Biochemist: Which surface does this 86-residue minibinder cover on the SET domain of the human histone-lysine N-methyltransferase SETD1B?

The target is: KKLKFCKSHIHDWGLFAMEPIAADEMVIEYVGQNIRQVIADMREKRYEDEGIGSSYMFRVDHDTIIDATKCGNFARFINHSCNPNCYAKVITVESQKKIVIYSKQHINVNEEITYDYK

The starting binder is: GIRIWAVASRRGKYLITELLKVNEESGAFTLLDVFAVKAKTEEEAISKVRERAEKYMREHRLKFELEEIEAYDGGNPVLLIFKPIN

Predicted starting complex, target first:
Amino acid sequence: KKLKFCKSHIHDWGLFAMEPIAADEMVIEYVGQNIRQVIADMREKRYEDEGIGSSYMFRVDHDTIIDATKCGNFARFINHSCNPNCYAKVITVESQKKIVIYSKQHINVNEEITYDYK
Amino acid sequence: GIRIWAVASRRGKYLITELLKVNEESGAFTLLDVFAVKAKTEEEAISKVRERAEKYMREHRLKFELEEIEAYDGGNPVLLIFKPIN
């Protein structure tokens, strides 16, 4: 889907729809490095020491995390909302778990993309 | 094409800036550097973020030049986009 990176209505930067998006369509994959929980814990401490103010980690399951802090795509900039227009779904492609963001409802042009971080 | 983005957000008196190597077609990036600059005005924020980004590019022999500036609300947030020099 065509998305635009610009100033968020919520926090800092965000992604916005540049075209209408029907409900339950794939919007963007949350790209990053698949890592185990123990590595994620070590990285969070390292990132803090390096002055990286936020770590961008998406939990896939109890032992698998996608780390988009140093390597990823613009899905990392999608903000949280308690009344979101998108949801995250775990899919498996070639034995690798991926997080994909899908629209929860129709999204108009220039609406900010959000999901519930939980 | 490939760009370098300086993506800055205000945290108190400082703008925390991530310097990213971005593939604009895919939206993929890698983080090159993180730095903080102290700035009170939008003009100061842009200037200091630019200076630190260009210093990084010089030190790493990356030939890029400023292409676009987006700044809001007195420097919160700020985005600088650098394009390759031919």

Structural biologist: It covers a patch around the target's F5, K7, D12 and W13, and the stretch from K70 to F77, where the binder's third strand makes backbone hydrogen bonds. All the structures and outcomes here are computed predictions, not measurements.

Biochemist: If the binder carries V34F, does binding get stronger?

Structural biologist: Yes, it is predicted to get slightly stronger. The valine, on the third strand, only grazes the target's loop residues G51 and I52. Phenylalanine rests against both, probably because its larger ring spans the gap. The swap is carried forward.

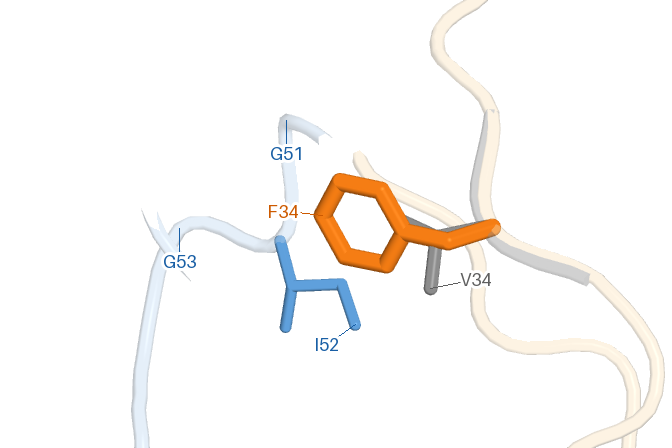
V34F near target G51, I52 and G53, with the old side chain gray, the new one orange and target residues blue. Throughout, dashed lines are the polar contacts of just the one model drawn; the text goes by what most predictions agree on, which may be fewer bonds.

Biochemist: Give me a call on Y72H: keep, cut or indifferent?

Structural biologist: Indifferent; predicted binding is flat, so tyrosine stays. Either ring, on the fourth strand, lies against the target's K7 and W13, which may explain the tie. Elsewhere, binder E70 gains contact with that tryptophan, while binder R11 loses its salt bridge to target D12.

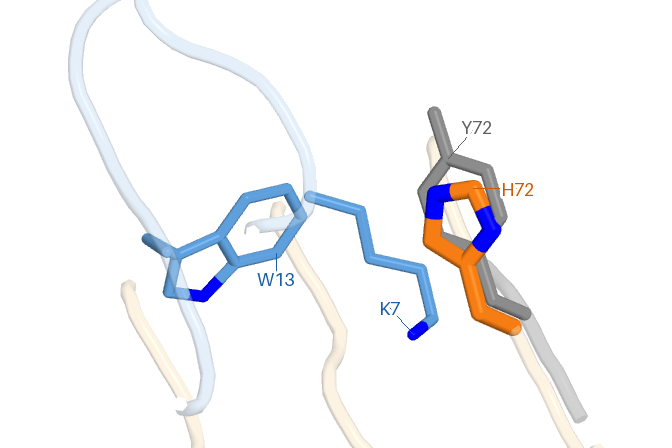
Y72H beside target K7 and W13.

Biochemist: Does F34E reduce the binder's hold on the target?

Structural biologist: Yes, the modelled hold is reduced, and F34 stays. Glutamate still meets target I52 but loses G51. A charged side chain seems a poorer partner than a broad ring for this nonpolar spot.

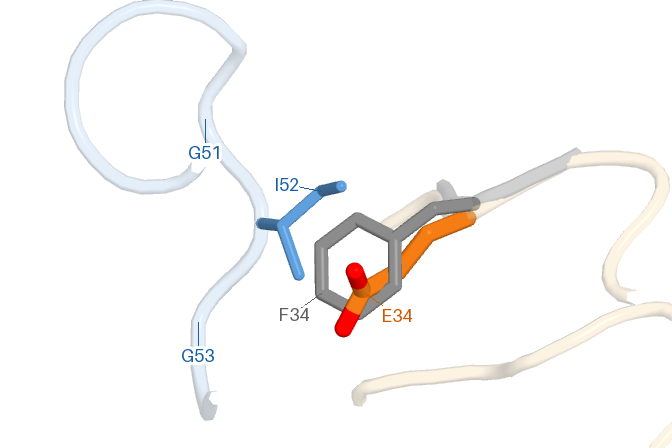
F34E beside target G51, I52 and G53.

Biochemist: Where does L79M land relative to the best design so far?

Structural biologist: Below it in predicted binding, so leucine remains. From the fifth strand, both side chains touch the target's F5 and W13, and the contacts don't explain the drop. Possibly the branched, less flexible leucine fits those rings better.

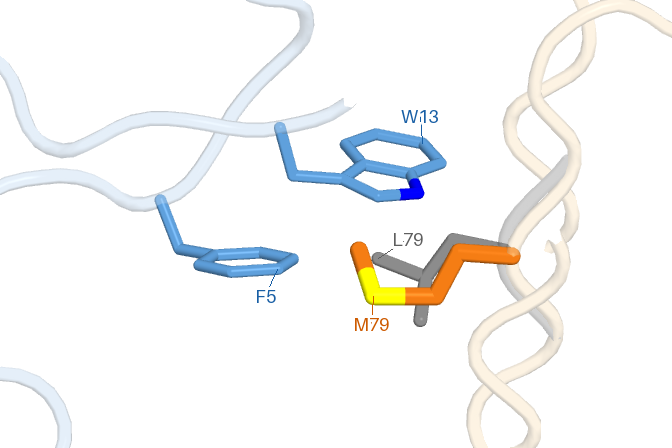
L79M with target F5 and W13.

Biochemist: Would W5V+G27S+F29M make binding stronger?

Structural biologist: No, it is predicted to be far weaker, and the set is dropped. On the first strand, W5 reaches target F5 and F74, whereas valine reaches only F5. On the third, S27 keeps glycine's backbone hydrogen bond to target F74 and also leans on that residue. M29 keeps the backbone bond to target G72, but trades packing against C71 and G72 for F74 and F77. Losing aromatic surface may be costly, though this design cannot assign blame to any one swap.

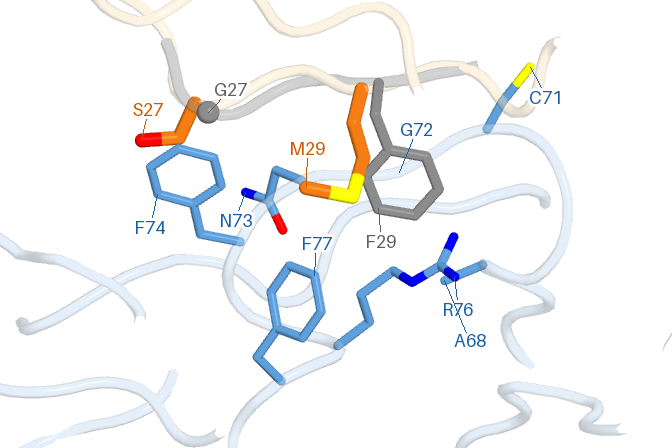
G27S+F29M among target A68, C71, G72, N73, F74, R76 and F77.

Biochemist: Keep, cut or indifferent on Y72Q?

Structural biologist: Cut; computed binding worsens. Tyrosine sits against target K7 and W13, while glutamine just brushes K7 and leaves W13. Given the tie with histidine, this suggests that a ring matters here.

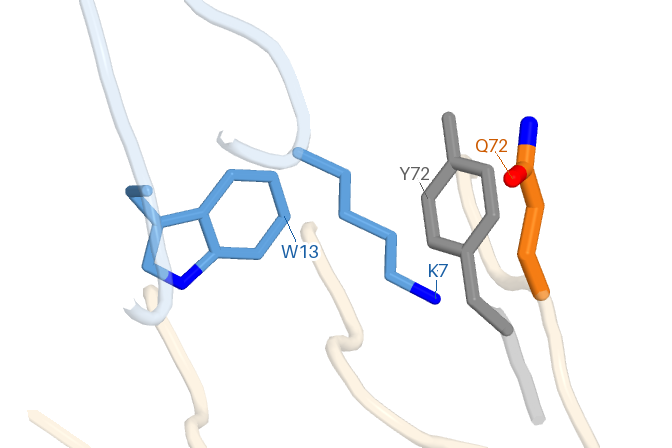
Y72Q near target K7 and W13.

Biochemist: Does S9T loosen the hold?

Structural biologist: No, the expected hold is about the same, and serine stays. On the first strand, threonine still touches target D12 but gives up serine's hydrogen bond to it. The backbone bond from binder A8 to target W13 also goes, so neither bond looks decisive.

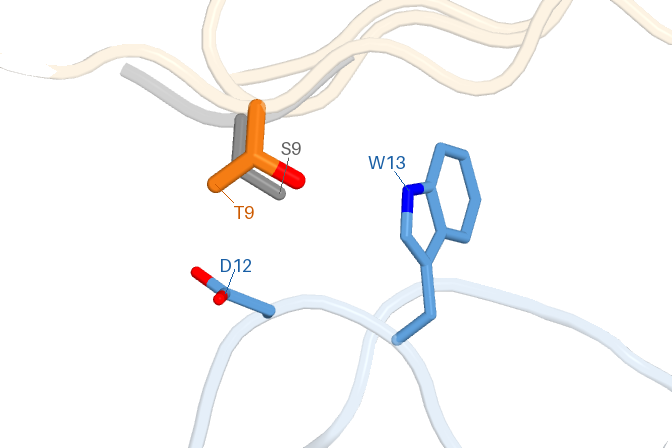
S9T with target D12 and W13.

Biochemist: How does D73E compare with the best design so far?

Structural biologist: It lands slightly above it in the predictions, and is kept. The aspartate, in a binder loop, forms a salt bridge with target K7, yet the longer glutamate finds no lasting partner. Binder E70 does gain contact with target W13, but the reason for the improvement is unclear.

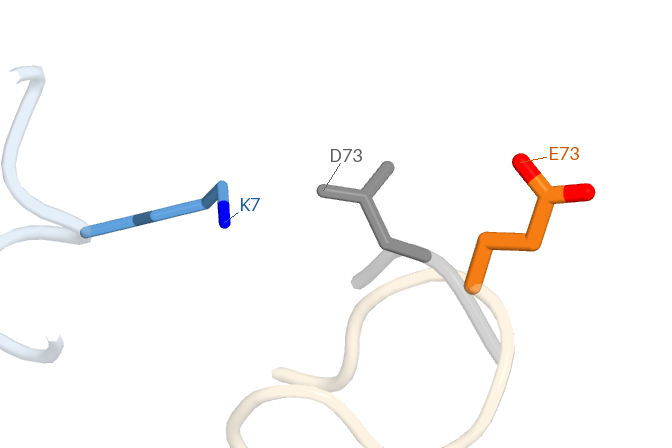
D73E near target K7.

Biochemist: If the binder carries S9Y, does it bind more strongly?

Structural biologist: No, predicted binding stays about the same, so S9 remains. Tyrosine touches target D12 just as serine does, while binder Y72 loses contact with target W13. The extra bulk finds no new partner.

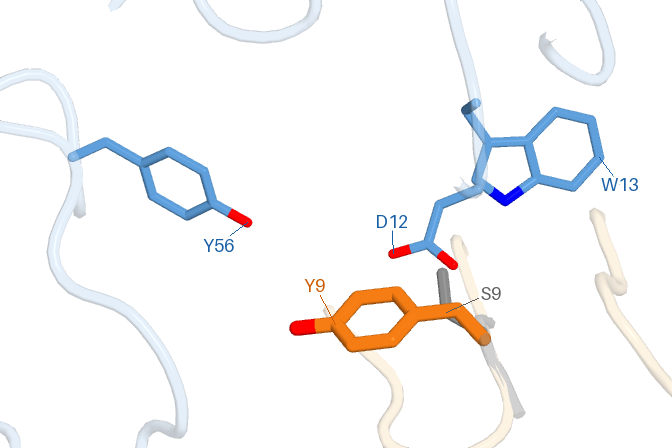
S9Y with target D12, W13 and Y56.

Biochemist: What is your call on F29M alone?

Structural biologist: Cut; modelled binding worsens. Phenylalanine lies across target C71, G72, N73 and R76. Methionine again keeps the backbone bond to G72 and the contacts with N73 and R76, but shifts away from C71 toward F74 and F77. A flat ring probably covers this target strand better than a flexible chain does. The loss is smaller than with W5V+G27S+F29M, hinting that methionine is only part of that design's trouble.

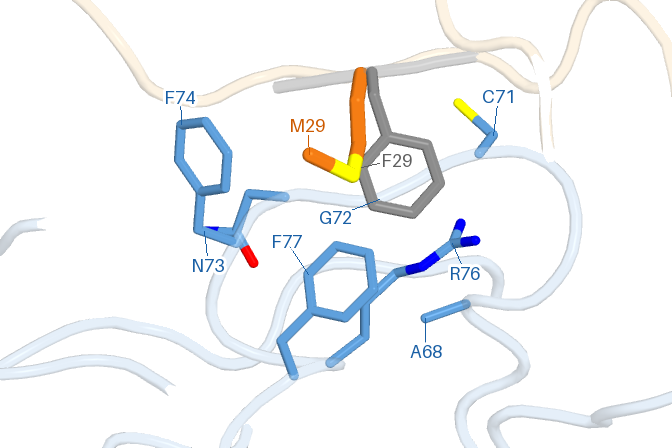
F29M among target A68, C71, G72, N73, F74, R76 and F77.

Biochemist: Does Y72D weaken the hold?

Structural biologist: Yes, the predicted hold is weaker, and tyrosine stays. Aspartate keeps touching target K7 and adds a salt bridge to it, but loses W13. Binder E70 also leaves that tryptophan, and binder R11 loses its bridge to target D12. As with glutamine, removing the ring appears costly, even with a complementary charge in its place.

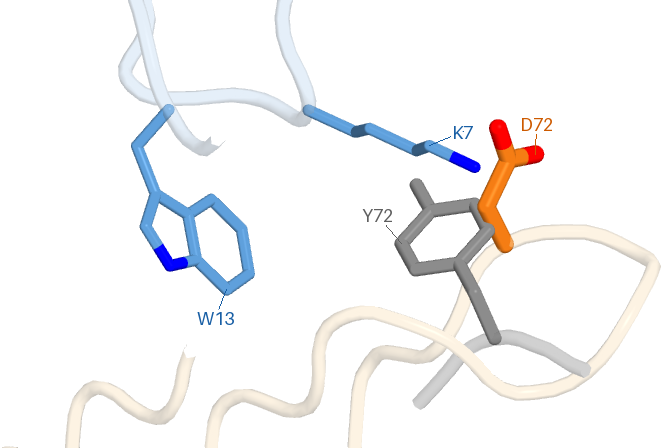
Y72D beside target K7 and W13.

Biochemist: Where does P77G land against the best design so far?

Structural biologist: Slightly below it in computed binding, so it is not kept. Proline, on the binder's fifth strand, nestles against target K7 and W13. Glycine has no side chain and hardly reaches either, and its flexibility may also loosen the local backbone.

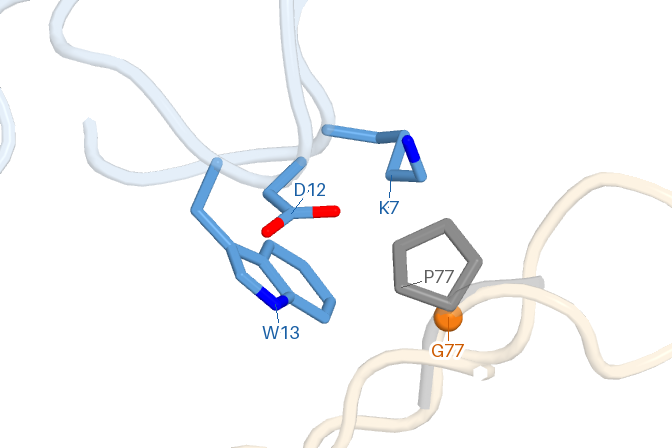
P77G near target K7, D12 and W13.

Biochemist: Would P77N strengthen binding?

Structural biologist: Yes, slightly, in the prediction, and it is carried forward. Asparagine preserves the contacts with target K7 and W13 and adds a hydrogen bond to D12. Its amide plausibly suits the acidic edge of this patch. Other contacts shift too: binder E73 now forms a salt bridge with target K7, while binder F34 loses target G51.

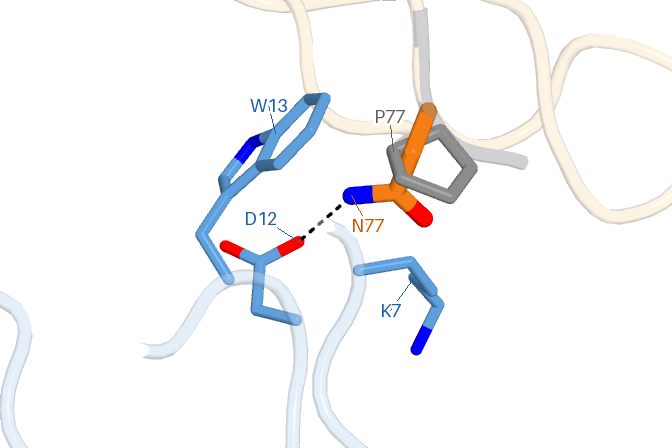
P77N near target K7, D12 and W13.

Biochemist: And W5Y+A28R+Y72H: keep, cut or indifferent?

Structural biologist: Keep; predicted binding improves. Y5 touches target F5 and F74 as tryptophan does, which valine fails to do. On the third strand, A28 only skims target G72 and N73, whereas the long arginine reaches target V31. H72 retains the ring contacts with target K7 and W13. The new reach to V31 is a tempting explanation, especially as Y72H alone is neutral in an earlier design, but the swaps arrive together and none can take the credit.

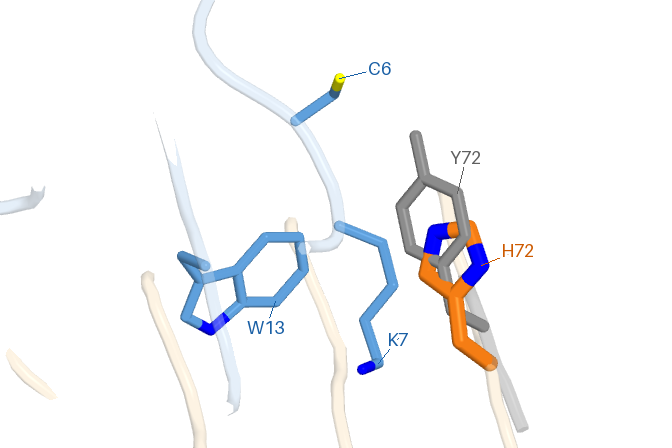
Y72H, from W5Y+A28R+Y72H, beside target K7 and W13.

Biochemist: Which design is best overall?

Structural biologist: That last one, which carries W5Y+A28R+V34F+Y72H+D73E+P77N. It is predicted to bind far better than the starting binder, and its interface is modelled with confidence.

Its sequence is: GIRIYAVASRRGKYLITELLKVNEESGRFTLLDFFAVKAKTEEEAISKVRERAEKYMREHRLKFELEEIEAHEGGNNVLLIFKPIN

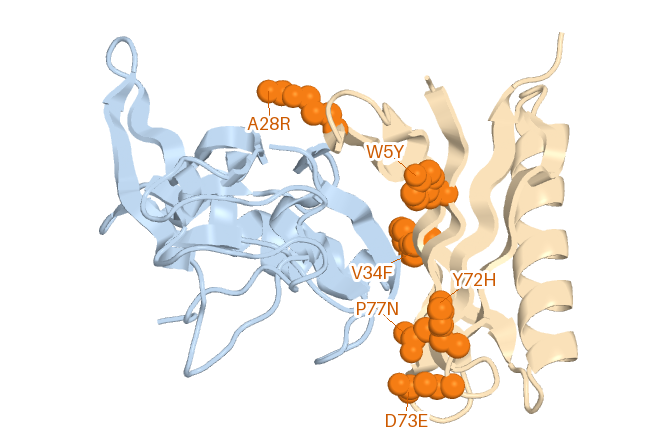
The final complex, with the target pale blue, the binder pale orange and side chains that differ from the start as orange spheres.

Biochemist: So what does this target want from a binder?

Structural biologist: The predictions favor a paired strand surrounded by rings and close nonpolar packing. Binder G27, F29 and L31 make backbone hydrogen bonds to target F74, G72 and K70. Phenylalanine is preferred at binder position 29, over the target's strand, and at 34, against the loop around target I52. The better designs keep an aromatic residue at binder position 5, spanning target F5 and F74, and the best has R28 reaching target V31, though neither position is tested alone.

Around target W13, they favor leucine at binder position 79, a tyrosine or histidine ring at 72 and, narrowly, asparagine at 77, which both packs and hydrogen-bonds. Glutamate has a slight edge at binder position 73, while position 9 tolerates serine, threonine or tyrosine. Binder R11 and E18 form salt bridges with target D12 and R76, although no swap tests them directly.

On the binder, the predictions argue against methionine at 29 or 79, glutamate at 34, glutamine or aspartate at 72 and, mildly, glycine at 77. They favor adding a polar contact where the existing packing survives.